The target is a bacterial 3-demethylubiquinone-9 3-methyltransferase, or one domain of it: MVRHRSAGGRRVLTPPEYTDAVSLEIRCDTQKELDHYWNRLLAGGGREVQCGWLIDRYGVRWQVTPHMLYDLARGDDPEAARRAFTAMMSMVKLDVATLEAAARGD

The starting binder is a 116-residue nanobody: QVQLQESGGGLVQAGGSLRLSCAASGNTDGILSMGWYRQAPGKEREFVAGIWNRFILVADSVKGRFTISRDNAKNTVYLQMNSLKPEDTAVYYCAAGKARQPADYWGQGTQVTVSS

Structure prediction before any mutation:
């Protein structure tokens, strides 16, 4: 059975001997889709964290991530990816336009 | 506030392997990135490999030869360096970053020397 693994605004353990912290991820194609899930998961008593992380009203940890970050990670321009990942470190809700601008060097 | 301690450097012949370790201590809550940079004499410091959140990057110059991994329980990042070349000779620095903090934390560096 495939288990969902995550890392976020706190250290998340990934060694084989250690049970992963429970966390869920939503990968979004557009900012509109990202905003939709961000707002829906926060509704009713959720809390923003950082770097795309939030905690919903039930205490479940989520990361809402634009797919373009995964495209950069798999792409052929590691410096663009590094700039985007660095920009991600400064955000709470992830902003695709800002990440794309960082990747371009803007 | 965060201290980074590198280990595992040394002298090795070309084609050999080394494993660098970097242990973080102090106030380690909120560390989201850890990675390795290197600086050869007379050259600028360059990115080698890093982990940001769940994303891993390895520089093209070492791709396929170097592997980065992290043990979150020990707040430690590793760099497995295989098929070493004299061009890999440098001081290797560990760096770590916390979310929403602009400055990274840096170790003192560990020397790697690859003889031909």

The site spans the target's helical surface from Leu69 to Ser90, strand residues Glu25, Gln50, Gln63 and Thr65, and nearby loops. Numbering runs sequentially along each chain, without an antibody scheme. Mutated residues are always the binder's, and the partners they touch are the target's.

All structures and rankings here are computed predictions, not laboratory measurements. Each round mutates the parent, the best design so far, and is compared with it. Only a higher-ranking variant replaces the parent.

## Round 1

Trp52 touches Arg82, Phe85 and Met89, Arg54 bonds with Glu25 and Gln63, Gly97 grazes Met89, and Asp29 has no steady partner. What follows from Asp29 to Tyr, Trp52 to Ile, Arg54 to Val and Gly97 to Met?

The variant ranks far lower and cannot be placed reliably. Losing both an aromatic surface and a salt bridge may be responsible.

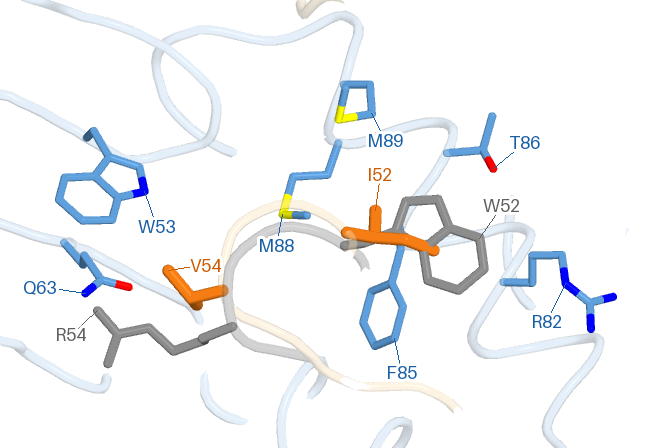
Arg54 to Val and Trp52 to Ile (old side chains gray, new orange), with target Gln63, Arg82 and Phe85 in blue. Here and below, any dashes link polar atoms that lie close in one sampled model; a bond that most other predictions lack is treated as absent in the text.

## Round 2

Ala99 rests against Gln50, while Asp104 makes no lasting contact. How do Ala99 to Met and Asp104 to Tyr fare?

The pair ranks lower. Met99 keeps Gln50 and Tyr104 hydrogen-bonds to Thr86, while binder Asp60 leaves Pro78. These contacts do not clearly explain the drop.

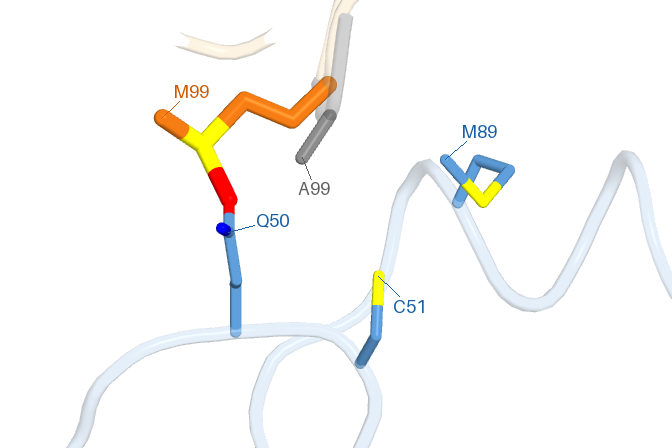
Ala99 to Met, with target Gln50 and Cys51.

## Round 3

Arg100 touches Ser90 and Val92 and shares a backbone hydrogen bond with Met89. What if Arg100 to Gly accompanies Ala99 to Met, beside Gln50?

This ranks lower. The backbone bond and Gln50 contact survive, so the lost packing against Ser90 and Val92 is a plausible cost.

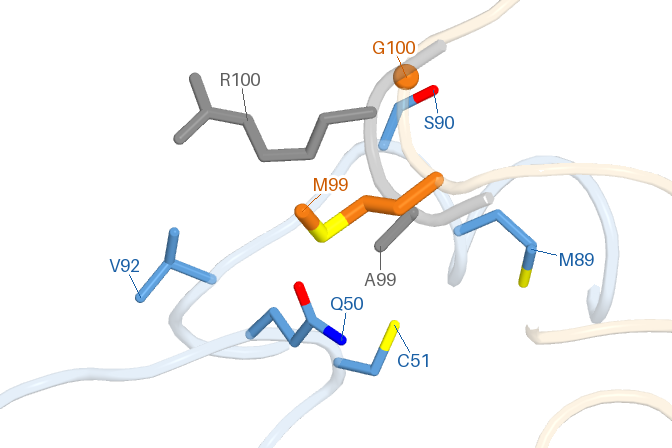
Ala99 to Met and Arg100 to Gly, with target Gln50, Ser90 and Val92.

## Round 4

Leu32 touches Cys51 and Met89, Trp52 and Gly97 also reach Met89, and Ala99 meets Gln50. What comes of Leu32 to Gly, Trp52 to Phe, Gly97 to Gln and Ala99 to Met?

The design ranks higher, and all four mutations carry forward. The pose shifts: Gln97 lies against Met89, Phe52 keeps Arg82 and Phe85, and Met99 adds Cys51. Binder Arg54 trades its salt bridge for a bond to Cys51's backbone. CDR3 may be taking over surface that Leu32 vacates, though no mutation is isolated.

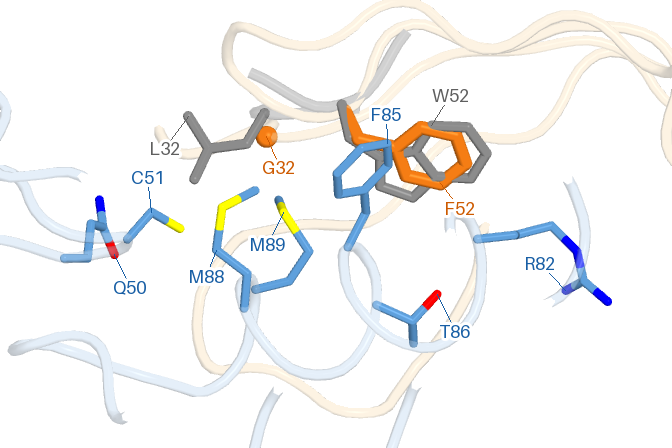
Trp52 to Phe and Leu32 to Gly, with target Cys51, Phe85 and Met89.

## Round 5

Gly32 and Ser33 only brush Met89. Where do Gly32 to Pro and Ser33 to Asn leave the design?

It ranks far lower, with no dependable pose. Rigid proline or bulkier asparagine may distort CDR1.

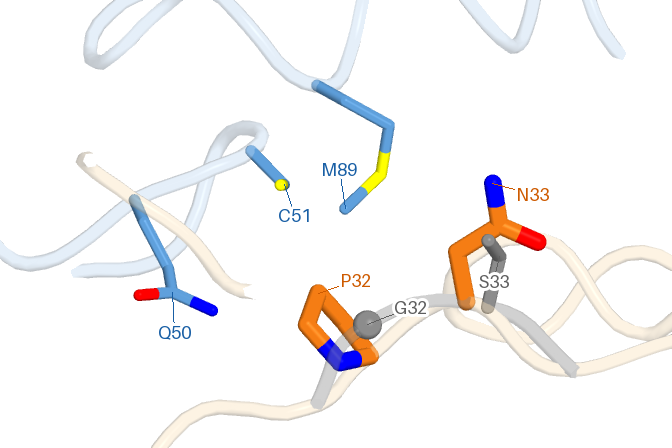
Gly32 to Pro and Ser33 to Asn, with target Cys51 and Met89.

## Round 6

Asn53 hydrogen-bonds to target Trp53, and Leu57 lies across Pro78, Ala81, Arg82 and Phe85. What do Asn53 to Trp and Leu57 to Gln do?

Together they rank far lower. The new tryptophan reaches target Cys51, Trp53 and Met89, while Gln57 loses Arg82. The ring may be too bulky, or the amide too polar for the helix face.

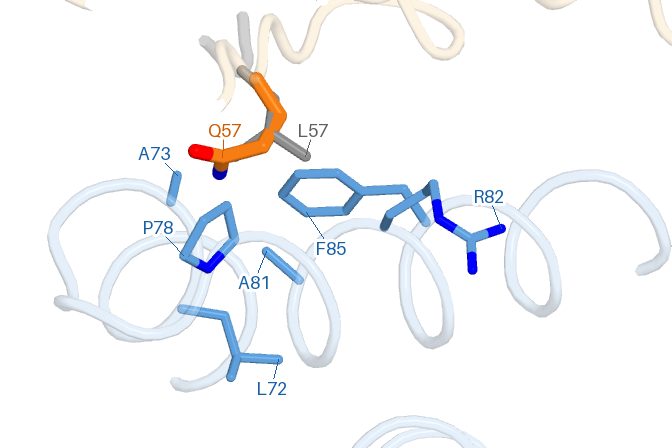
Leu57 to Gln, with target Pro78, Ala81, Arg82 and Phe85.

## Round 7

Arg54 hydrogen-bonds to Cys51, Gln63 and Thr65, while Val58 skims Pro78. How do Arg54 to Lys and Val58 to Tyr compare?

The result ranks higher and becomes the parent. Lys54 gives up Cys51, keeps Gln63 and Thr65, restores the Glu25 salt bridge and bonds to Tyr70. Tyr58 still only skims Pro78, so the fit of lysine's compact charged tip is the likelier cause.

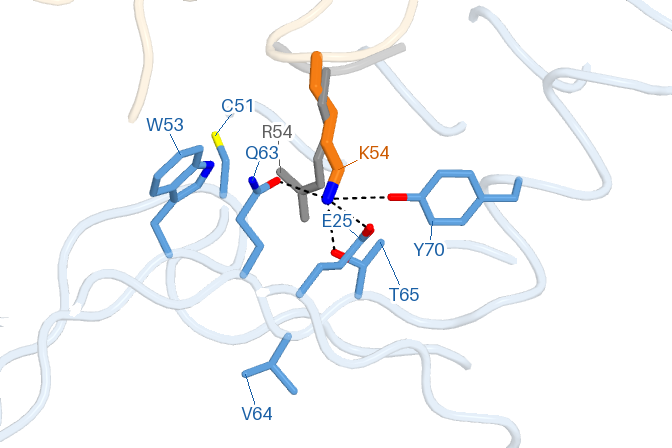
Arg54 to Lys, with target Glu25, Gln63, Thr65 and Tyr70.

## Round 8

Gly32 grazes Met89, Lys54 pairs with Glu25, Leu57 covers the helix around Arg82, and Arg100 touches Gln50 and Val92. What about Gly32 to Asn, Lys54 to Met, Leu57 to Val and Arg100 to Leu?

This set ranks far lower. Leu100 finds Met91, but Met54 forms no salt bridge or hydrogen bonds, and the shorter Val57 misses Arg82. Those losses probably outweigh the new packing.

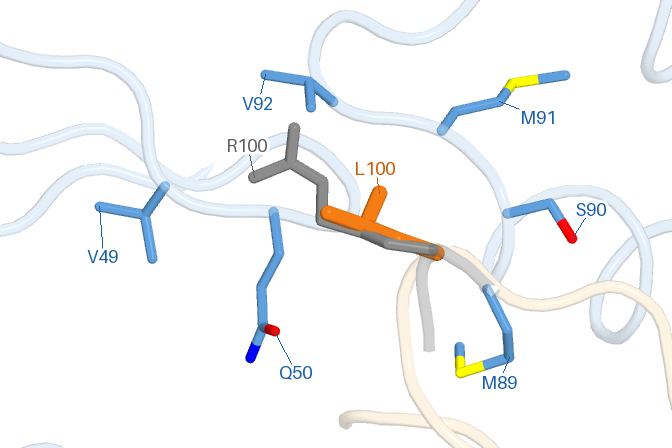
Arg100 to Leu, with target Met89, Met91 and Val92.

## Round 9

Phe55 sits among Leu69, Tyr70, Phe85 and Met88, with Tyr58 at the edge of Pro78. What is the effect of Phe55 to Leu and Tyr58 to Trp?

The variant ranks far lower, and its placement is uncertain. Leucine may fill this hydrophobic pocket less well than a flat ring.

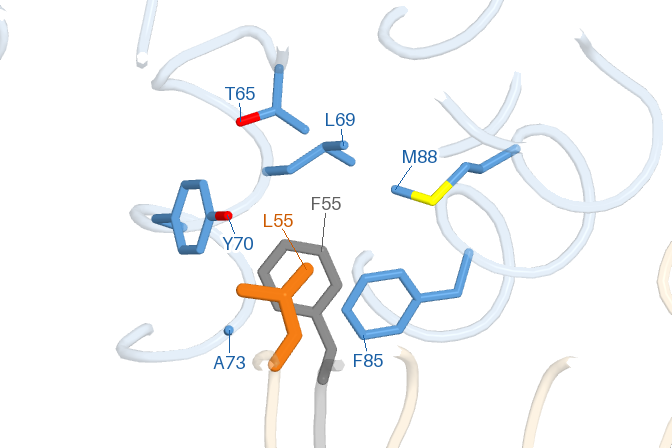
Phe55 to Leu, with target Leu69, Tyr70, Phe85 and Met88.

## Round 10

Ser33 and Arg100 contact Met89, while Phe55 and Leu57 share Phe85. How does the design take Ser33 to Asn, Phe55 to Thr, Leu57 to Arg and Arg100 to Glu?

It ranks far lower, without a trustworthy pose. Polar replacements at 55 and 57 plausibly undo the hydrophobic center.

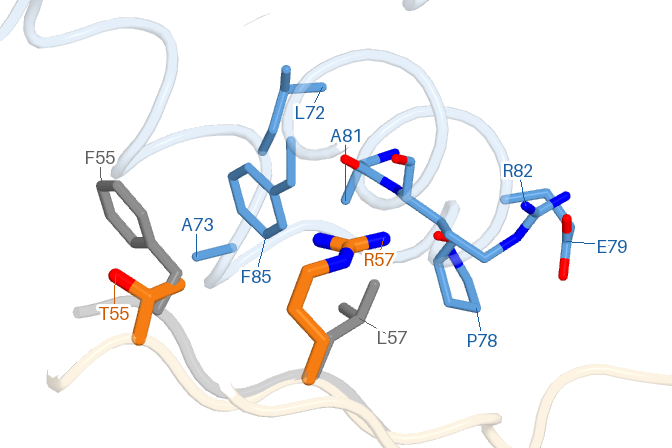
Leu57 to Arg and Phe55 to Thr, overlaid on the parent's pose, with target Ala81, Arg82 and Phe85.

## Round 11

Lys54 bonds with Glu25, Gln63, Thr65 and Tyr70, and Arg100 leans on Gln50 and Val92. Where do Lys54 to Arg and Arg100 to Gly land?

They rank lower. Arg54 regains Cys51 but loses Glu25 and Tyr70, and Gly100 retains only the backbone bond. Either loss could contribute.

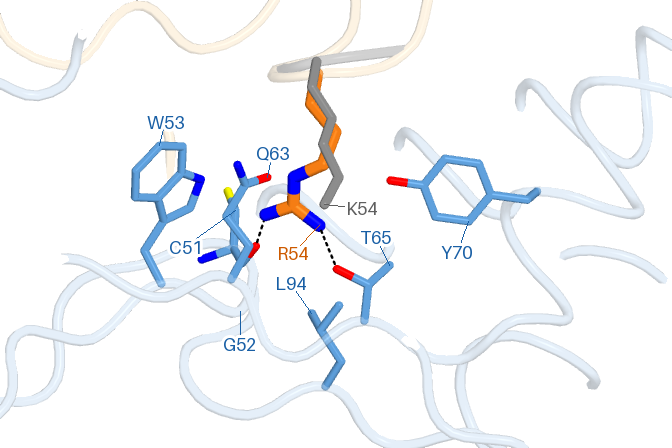
Lys54 to Arg, with target Cys51, Gln63 and Thr65.

## Round 12

Asn53 meets target Trp53, Lys54 pairs with Glu25, Phe55 fills its pocket, and Met99 touches Gln50 and Cys51. What happens with Asn53 to Ser, Lys54 to Arg, Phe55 to Tyr and Met99 to Ala?

The combination ranks far lower. The salt bridge persists, but positions 54 and 55 both lose Tyr70, and Ala99 misses Cys51. Tyrosine's hydroxyl may also suit the nonpolar pocket poorly.

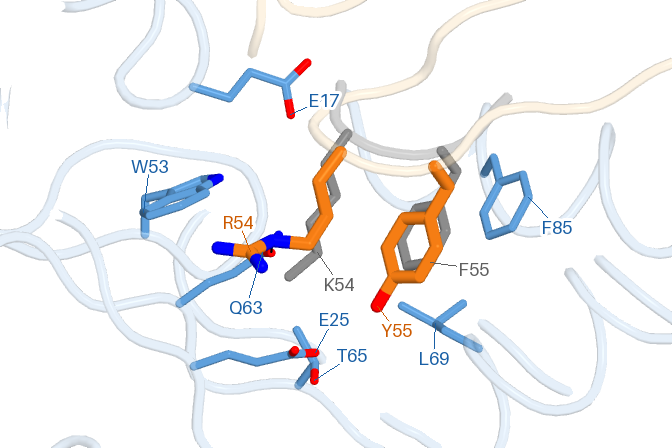
Lys54 to Arg and Phe55 to Tyr, with target Glu25, Leu69 and Phe85.

## Round 13

Phe55 contacts Leu69, Tyr70, Phe85 and Met88, and Tyr58 brushes Pro78. How do Phe55 to Trp and Tyr58 to Arg turn out?

This variant ranks far lower. Trp55 adds Ala73, but binder Lys54 loses Thr65 and Leu57 loses Pro78, suggesting that the larger ring displaces its neighbors.

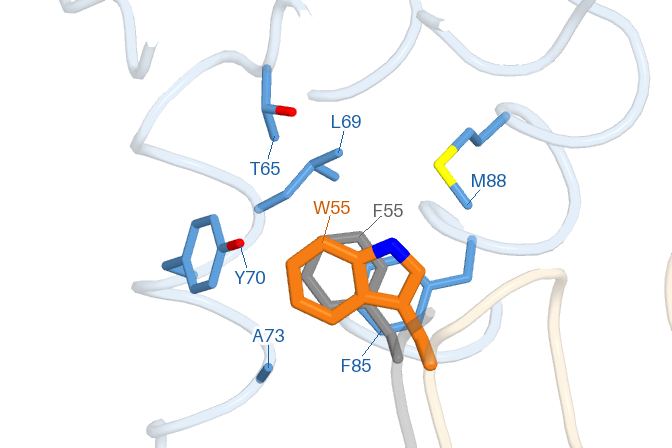
Phe55 to Trp, with target Thr65, Ala73 and Phe85.

## Round 14

Asn53 hydrogen-bonds to target Trp53, and Met99 lies against Gln50 and Cys51. What do Asn53 to Leu and Met99 to Ile bring?

The design ranks higher, and both are kept. Leu53 exchanges the hydrogen bond for contact with Cys51, Met88 and Met89, while Ile99 retains the same partners. Covering this sulfur-rich, nonpolar patch probably helps, even though binder Lys54 loses its Tyr70 bond.

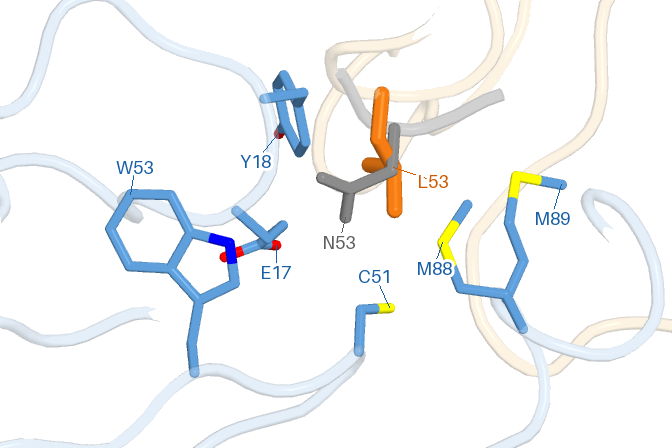
Asn53 to Leu, with target Cys51, Met88 and Met89.

## Round 15

Leu53 nestles against Cys51, Met88 and Met89, while Ala59 hardly reaches Pro78. What results from Leu53 to Phe and Ala59 to Val?

The pair ranks lower. Phe53 touches target Cys51 and Trp53 but neither methionine, so a rigid ring seems a poorer fit here.

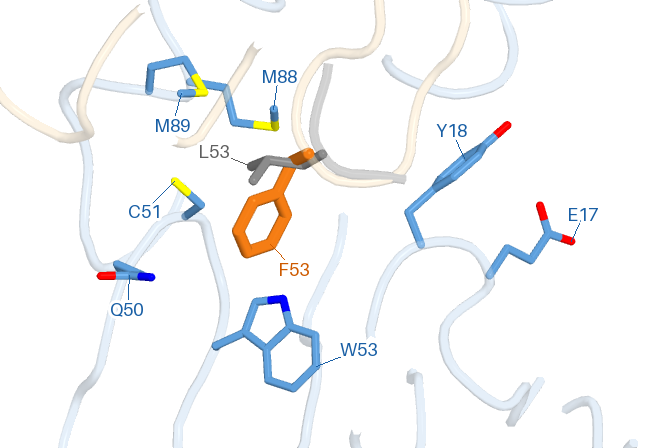
Leu53 to Phe, with target Cys51, Trp53, Met88 and Met89.

## Round 16

Leu53 and Phe55 share Met88, Leu57 touches Phe85, and Ala59 grazes Pro78. How do Leu53 to Met, Phe55 to His, Leu57 to Phe and Ala59 to Met fare?

They rank far lower, leaving no reliable contacts to read. Polar histidine in the pocket is one suspect among several.

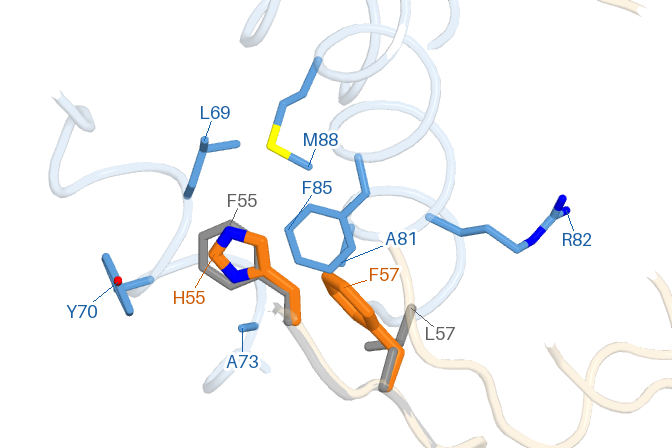
Phe55 to His and Leu57 to Phe, overlaid on the parent's pose, with target Tyr70, Arg82 and Phe85.

## Round 17

Phe52, Phe55 and Leu57 all touch Phe85, and Ile99 meets Gln50 and Cys51. What follows Phe52 to Ile, Phe55 to Arg, Leu57 to Val and Ile99 to Leu?

The variant ranks far lower and has no well-defined pose. Removing two rings and introducing a charge likely disrupts the packing around Phe85.

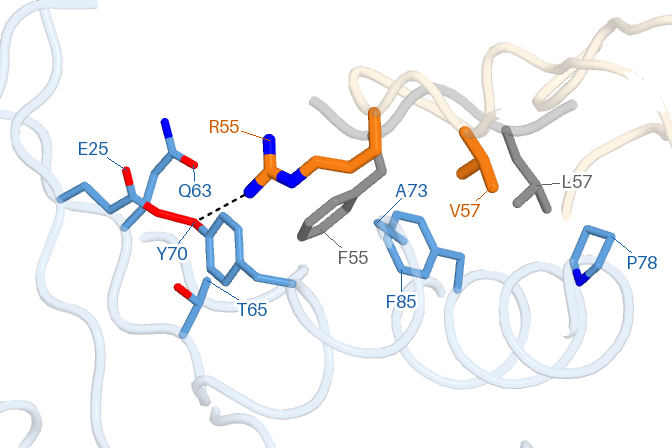
Phe55 to Arg and Leu57 to Val, with target Tyr70, Pro78 and Phe85.

## What the target wants

The best design comes from round 14 and ranks far higher than the start, with a confidently predicted interface. It carries Gly32, Phe52, Leu53, Lys54, Tyr58, Gln97 and Ile99: QVQLQESGGGLVQAGGSLRLSCAASGNTDGIGSMGWYRQAPGKEREFVAGIFLKFILYADSVKGRFTISRDNAKNTVYLQMNSLKPEDTAVYYCAAQKIRQPADYWGQGTQVTVSS

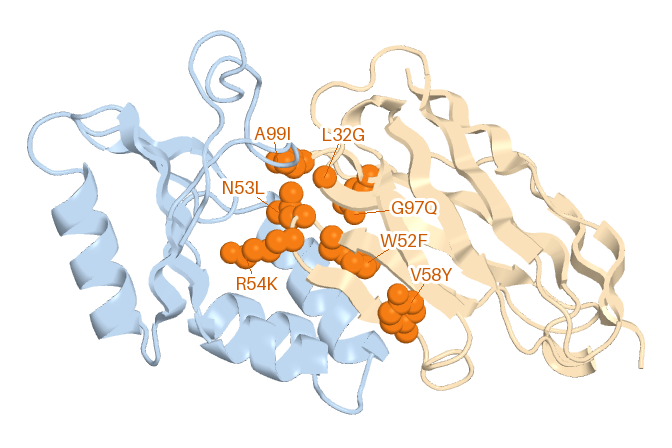
The final complex, target pale blue and binder pale orange, with side chains that differ from the start as orange spheres.

The predictions favor a hydrophobic CDR2 with one well-placed charge. Binder Phe55 fills the pocket of Leu69, Tyr70, Phe85 and Met88, Phe52 and Leu57 cover Arg82 and Phe85, and aliphatic Leu53 meets Cys51, Met88 and Met89. Beside them, Lys54 engages Glu25, Gln63 and Thr65.

In CDR3, they favor Gln97 against Met89, a sizeable nonpolar residue at 99 against Gln50 and Cys51, and Arg100, which adds side-chain packing to its backbone bond. The binder's framework lends support, with Tyr37 and Phe47 at Arg82 and Asp60 at Pro78.

The predictions disfavor replacing Phe55, Leu57 or Arg100, removing the charge at 54, putting an aromatic ring at 53, or placing asparagine at 33. Because every round combines mutations, each of these preferences remains an inference.